# Shaping a minibinder for a DUF3846 protein

The starting design is a helical minibinder of 79 residues, set against a DUF3846 domain-containing protein from Hyphomicrobiales. All structures and binding changes here are computed, not measured.

Target: MMPGTMIFIDTDGHRDERTLKAAPKLEELQKMVGGYIQLVPLFSRVAHSSGMQKCVVLCNEDGKNLNMPLNREATRLWQLSAGKAPIQDVLVGPIVILFGDPSFMEAL

Starting design: DEDEEWYDKRQIKFLFRIYEEDPKKFKKSKSEQHIKNRIKKLEEIREEVDLDKEEEKKLKKLLKVFKKRLKELKEKKKQ

Computed backbone of the complex, before any changes:
Amino acid sequence: MMPGTMIFIDTDGHRDERTLKAAPKLEELQKMVGGYIQLVPLFSRVAHSSGMQKCVVLCNEDGKNLNMPLNREATRLWQLSAGKAPIQDVLVGPIVILFGDPSFMEAL
Amino acid sequence: DEDEEWYDKRQIKFLFRIYEEDPKKFKKSKSEQHIKNRIKKLEEIREEVDLDKEEEKKLKKLLKVFKKRLKELKEKKKQ
Repeated sequence: MMPGTMIFIDTDGHRDERTLKAAPKLEELQKMVGGYIQLVPLFSRVAHSSGMQKCVVLCNEDGKNLNMPLNREATRLWQLSAGKAPIQDVLVGPIVILFGDPSFMEAL
Repeated sequence: DEDEEWYDKRQIKFLFRIYEEDPKKFKKSKSEQHIKNRIKKLEEIREEVDLDKEEEKKLKKLLKVFKKRLKELKEKKKQ
């Protein structure tokens, strides 16, 4: 049973999608974003080939302090997810998008 | 609305999971503005969302941790 999907988006446009059997460990997520993780506010939906998905999105908590590069694709997707509420911010560094069935999402 | 409430509850649970697995992360944050934003959001959730007992306990714990760290950062700036 494949309860979840993880989409990694790097600042250079590299994109990697994985199907996960269980929620990833905090350590793995922190390695992917290059530091301590932060949940991105107002980034709760993403368009996917399987339809519009309710998701959580993670980024590096200290990304701007570390001068990580702008993530244009992540920022674009963030603004699309927020809909009518304009986002007055940008995302920097790599990000991770997670969605899946209710048990996967509950375990996060 | 229902999706926003779900997301807000998920944010509490995810932040608390981070706190449980790495408590020093919240004690070491250096961004005063980031901590202020987290406090503001959690207080808004507490006011606007109908939380169960477990969710309320987690939210209260997170607020205590963040408010303590904010106070520490403000004291360092007075030096």

The binder's first helix lies across the target's strands, with Phe14 against target Ile37, Leu39, Leu58 and Leu108. Binder Arg10 and Lys13 form salt bridges with target Glu106, while the third helix reaches target Glu61.

## Lysine 13 to glycine, arginine 17 to tyrosine, serine 31 to threonine

Predicted affinity after these swaps is reduced, and the mutant has no reliable docking position. Lys13 pairs with target Glu106, and Arg17 hydrogen-bonds to the backbone of target Pro24, Ala107 and Leu108. Losing either could matter, as could glycine's tendency to loosen helices.

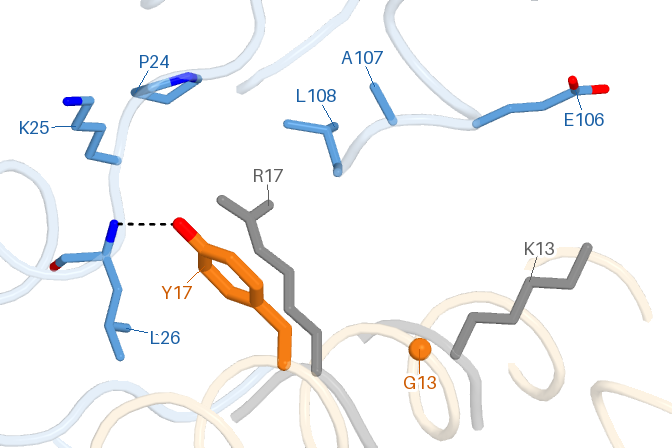
Binder arginine 17 to tyrosine and lysine 13 to glycine near target Pro24, Glu106 and Leu108, with old side chains gray, new ones orange and target residues blue. These views use one predicted model apiece and draw its polar contacts as dashes; the text counts only contacts that most of the models share.

## Lysine 28 to glutamate

The model judges this charge reversal inconsequential. Neither side chain, in the second helix, keeps hold of the target, and the starting design stays.

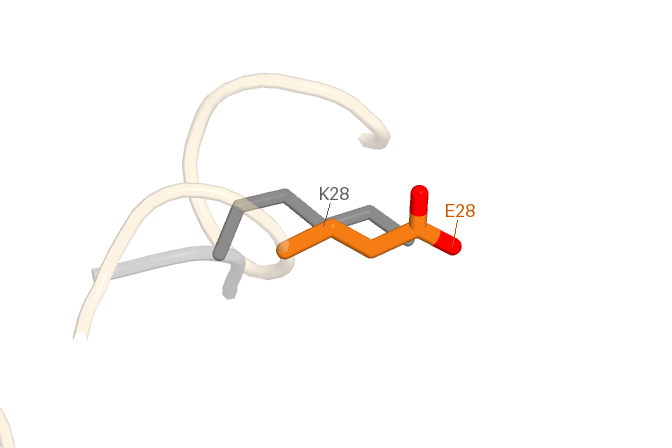
Binder lysine 28 to glutamate, with no target residue close enough to draw.

## Tyrosine 7 to phenylalanine, glutamine 11 to glutamate, glutamate 21 to histidine

The predicted outcome is a large gain, and all three first-helix swaps are kept. Position 7 gives up a hydrogen bond to the backbone of target Val40 and packs against Leu39, Val40 and Pro41 as the binder shifts. Glu11 adds contact with target Val56, and His21 hydrogen-bonds to target Glu27, which a glutamate might repel. No single swap can take the credit.

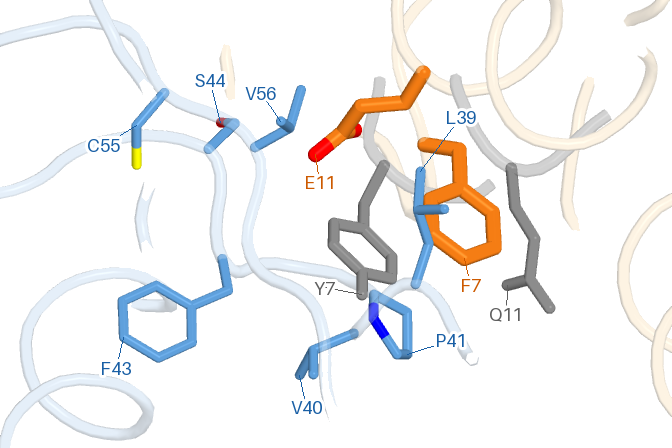
Binder tyrosine 7 to phenylalanine and glutamine 11 to glutamate near target Leu39, Pro41 and Val56, with the old binder laid onto the new pose.

## Lysine 13 to histidine, isoleucine 18 to leucine, phenylalanine 26 to methionine

Predicted affinity is sharply reduced, and the binder's placement becomes uncertain. The swaps replace the salt-bridge partner of target Glu106, reshape the side chain resting on target Ile37, and alter a residue without lasting target contact. Their effects cannot be separated.

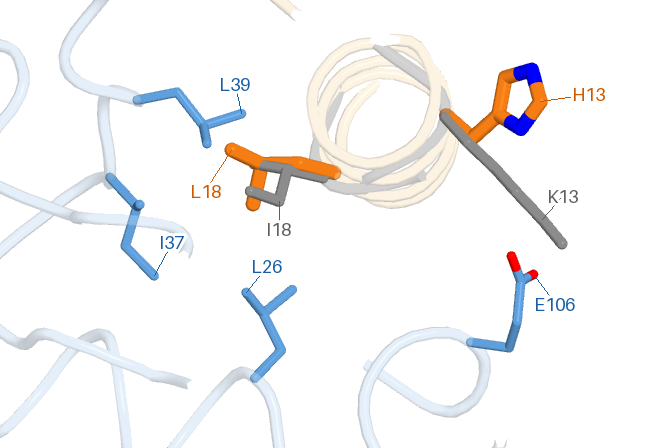
Binder isoleucine 18 to leucine and lysine 13 to histidine near target Ile37 and Glu106.

## Lysine 25 to alanine

The computed verdict is neutral, and the swap is left behind. In the best design so far, this second-helix lysine has no persistent partner, and alanine only grazes target Tyr36.

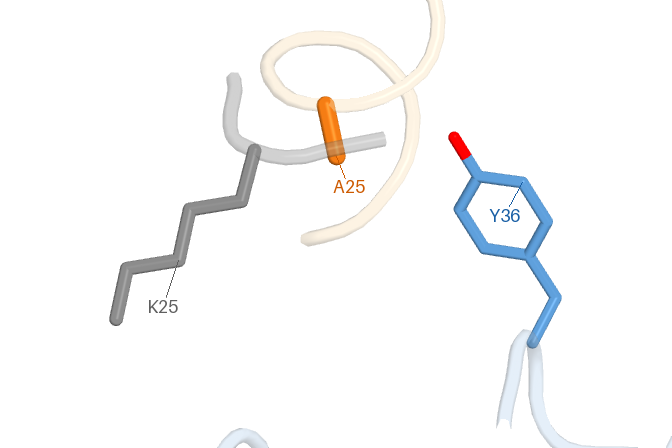
Binder lysine 25 to alanine beside target Tyr36, with the old binder laid onto the new pose.

## Asparagine 37 to leucine

Against the best design so far, this is a large predicted loss, with no dependable pose. Asn37, in the third helix, brushes target Glu61, Asp62 and Asn65. Leucine may be poorly suited to those polar neighbours in this arrangement.

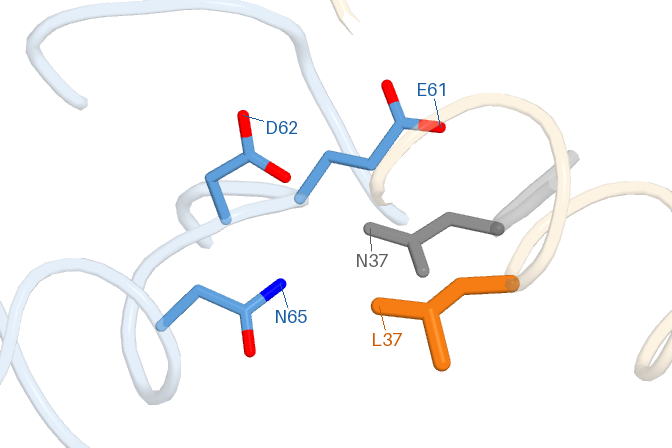
Binder asparagine 37 to leucine near target Glu61, Asp62 and Asn65, with the mutant laid onto the earlier pose.

## Phenylalanine 7 to tyrosine

Restoring the hydroxyl lowers predicted affinity. The ring leaves target Leu39, Val40 and Pro41 and hydrogen-bonds to the backbone of Ser44 and Cys55. Binder Trp6 loses its hold on target Pro41 and Leu42, which may outweigh the new bonds here.

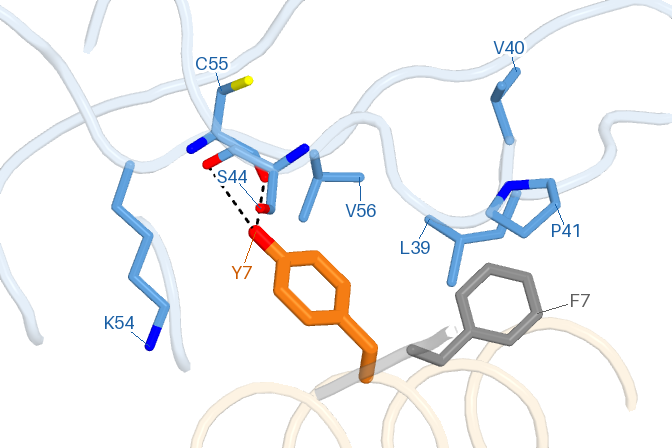
Binder phenylalanine 7 to tyrosine among target Leu39, Pro41, Ser44 and Cys55.

## Arginine 10 to phenylalanine

The model finds this swap beneficial, and it is kept. Arg10 by now only rests on target Met105, whereas phenylalanine reaches Val56, Met105 and Leu108. This nonpolar patch probably suits a ring better than a charge. The binder shifts, bringing Trp6 against target Pro102 and Met105 and into a hydrogen bond with Glu106.

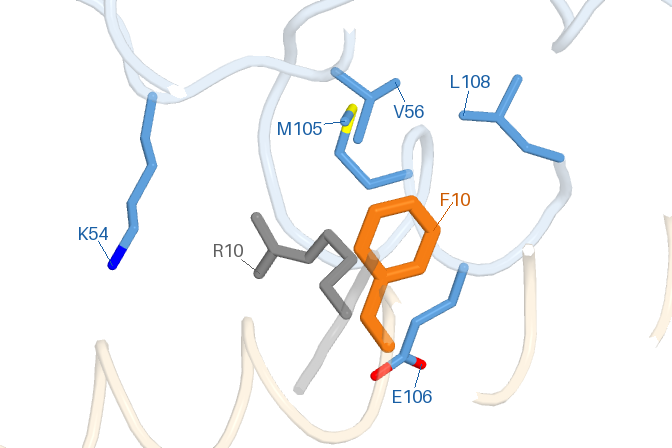
Binder arginine 10 to phenylalanine beside target Val56, Met105 and Leu108.

## Lysine 25 to alanine, with Phe10 present

The predicted outcome is a wash, and lysine stays. It only skims target Gln30 and Tyr36, and alanine skims Tyr36, so little seems at stake.

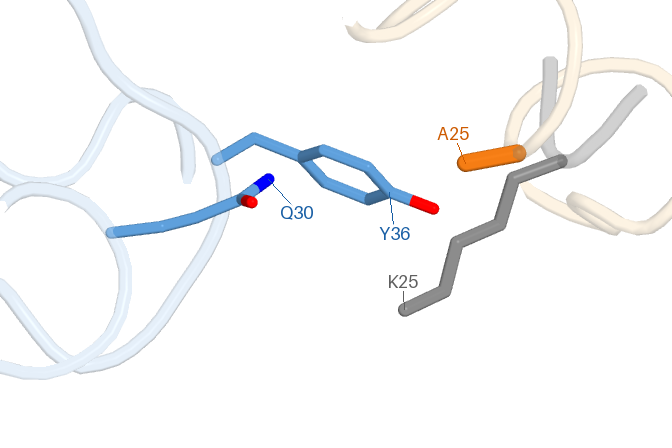
Binder lysine 25 to alanine near target Gln30 and Tyr36.

## Histidine 34 to valine

Predicted affinity improves, and this third-helix swap is carried forward. Histidine's hydrogen bonds to target Glu61 and Asp62 disappear, while valine packs against both and against Tyr36. The contacts do not clearly explain the gain, though exposed hydrogen bonds often contribute little because water competes for them.

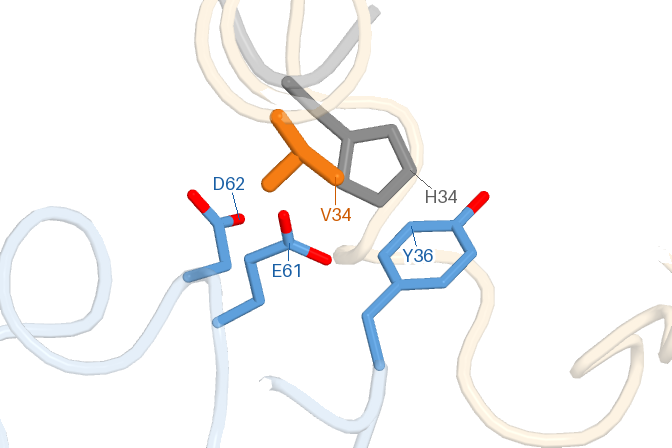
Binder histidine 34 to valine near target Tyr36, Glu61 and Asp62.

## Serine 31 to asparagine

This loop swap is computed to be detrimental. Asparagine keeps serine's hydrogen bond to target Asp62 and adds one to the backbone of Glu61. However, binder His21 loses its bond to target Gln30, and binder Val34 leaves target Tyr36, suggesting that the larger side chain disturbs the fit.

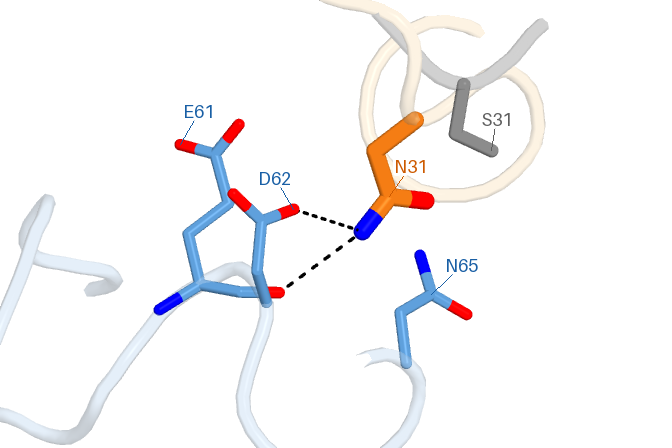
Binder serine 31 to asparagine near target Glu61 and Asp62, with the old binder laid onto the new pose.

## Phenylalanine 10 to tyrosine, isoleucine 18 to methionine, serine 29 to asparagine

The predicted result is a large loss. The ring at position 10 trades target Met105 for Leu39, and binder Trp6 leaves target Pro102 and Glu106. Position 18 still meets target Ile37, but position 29 leaves target Tyr36. A hydroxyl in the nonpolar patch is one possible cause.

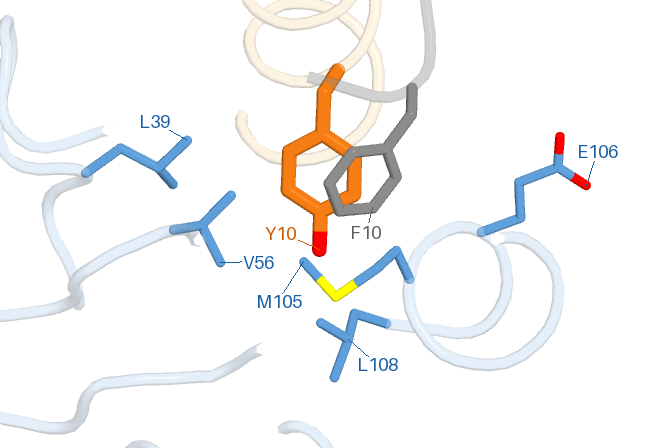
Binder phenylalanine 10 to tyrosine near target Leu39, Val56 and Met105.

## Glutamate 4 to isoleucine, glutamate 11 to lysine, isoleucine 18 to valine

Predicted affinity falls. Position 4 remains marginal, and Lys11 gains closer packing on target Leu39 and Val56 and a hydrogen bond to Ser44. The shorter Val18, however, hardly reaches target Ile37, which may contribute to the decline.

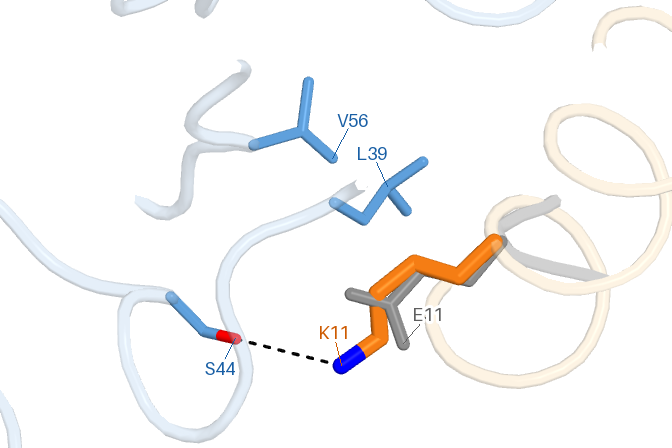
Binder glutamate 11 to lysine near target Leu39, Ser44 and Val56.

## Phenylalanine 7 to glutamine, lysine 25 to glutamine, arginine 69 to lysine

The computed verdict is unfavorable. Gln7 bonds to the target backbone but gives up the ring's packing on Lys54, Cys55 and Val56. Gln25 bonds to target Gln30 and Ile37, while position 69 stays off the interface. The binder shifts, pulling Trp6 from target Pro102 and Glu106, and the new bonds apparently fail to compensate.

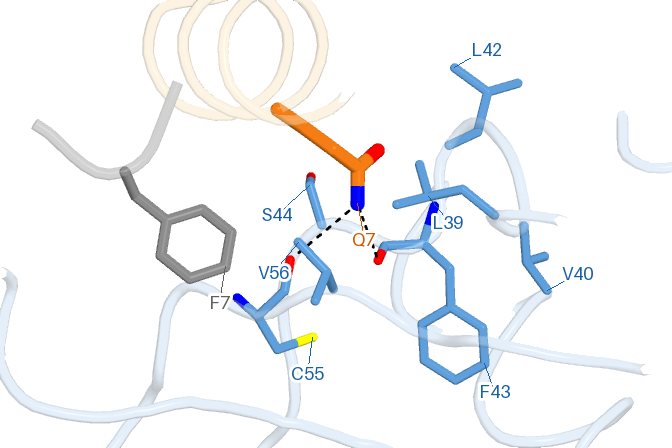
Binder phenylalanine 7 to glutamine near target Ser44, Cys55 and Val56, with the old binder laid onto the new pose.

## Phenylalanine 7 to tyrosine, lysine 25 to alanine, asparagine 37 to leucine

Relative to the best design so far, this is a predicted gain, and all three swaps are kept. Tyr7 stays against target Lys54 and Cys55 and adds a bond to the Cys55 backbone, while Ala25 settles on target Tyr36. The binder shifts, and position 37 moves from target Glu61 to the nonpolar Pro41 and Leu42.

Tyr7 and Leu37 each lowered predicted affinity alone, before Phe10 and Val34 arrived. Their value therefore seems to depend on their neighbours and on the pose.

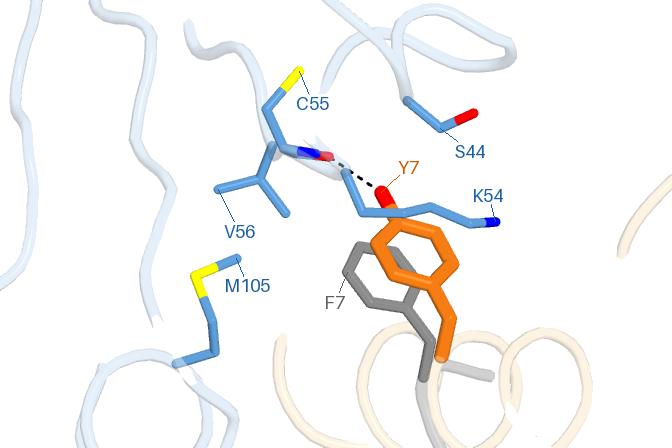
Binder phenylalanine 7 to tyrosine beside target Ser44, Lys54 and Cys55.

## Histidine 21 to glutamate, lysine 28 to glutamate, serine 29 to alanine

Predicted affinity drops steeply. Glu21 still touches target Leu26 but brings negative charge near Glu27. Position 28, uninvolved earlier, now has contacts with target Tyr36 and Asn65 to lose, and Ala29 cannot keep serine's hydrogen bond to target Glu61. Any of these could contribute.

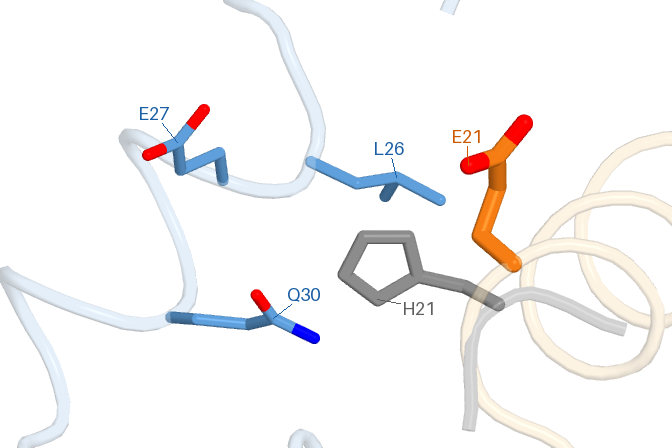
Binder histidine 21 to glutamate near target Leu26, Glu27 and Gln30.

## The resulting design

The best design overall carries Phe10, Glu11, His21, Ala25, Val34 and Leu37, with Tyr7 restored. It is predicted to bind far better than the start, through a confidently modelled interface.

Final design: DEDEEWYDKFEIKFLFRIYEHDPKAFKKSKSEQVIKLRIKKLEEIREEVDLDKEEEKKLKKLLKVFKKRLKELKEKKKQ

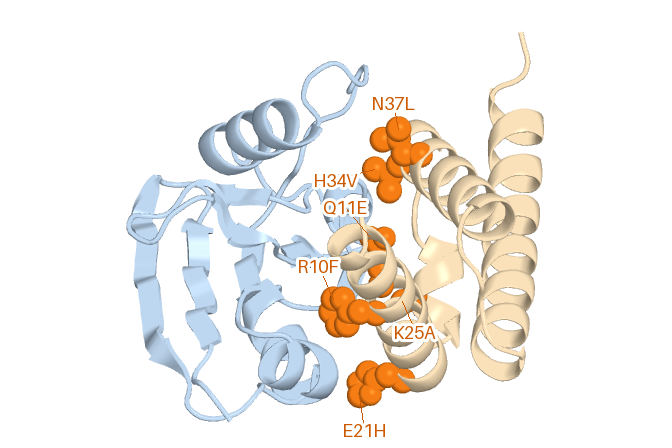
The whole final complex, with the target pale blue, the binder pale orange and side chains that differ from the start as orange spheres.

## What this target wants

The predictions favor a nonpolar first-helix face, with binder Phe10, Phe14 and Ile18 covering target Ile37, Leu39, Val56, Leu58, Met105 and Leu108. Aromatic residues at binder positions 6 and 7 extend it to target Pro102 and Cys55. At the rim, Lys13 pairs with target Glu106, Arg17 bonds to the Leu108 backbone, and the small polar Ser29 and Ser31 bond to target Glu61 and Lys64. Aliphatic residues suit binder positions 34 and 37 when the pose brings them to target Pro41, Leu42 and Trp78.

The predictions argue against a charge at binder position 10 or asparagine at 31. Less certainly, because the swaps came in groups, they discourage replacing Lys13 or Ile18, removing the ring at 7, or placing glutamate at 21. Extra hydrogen bonds are best avoided when they displace existing packing.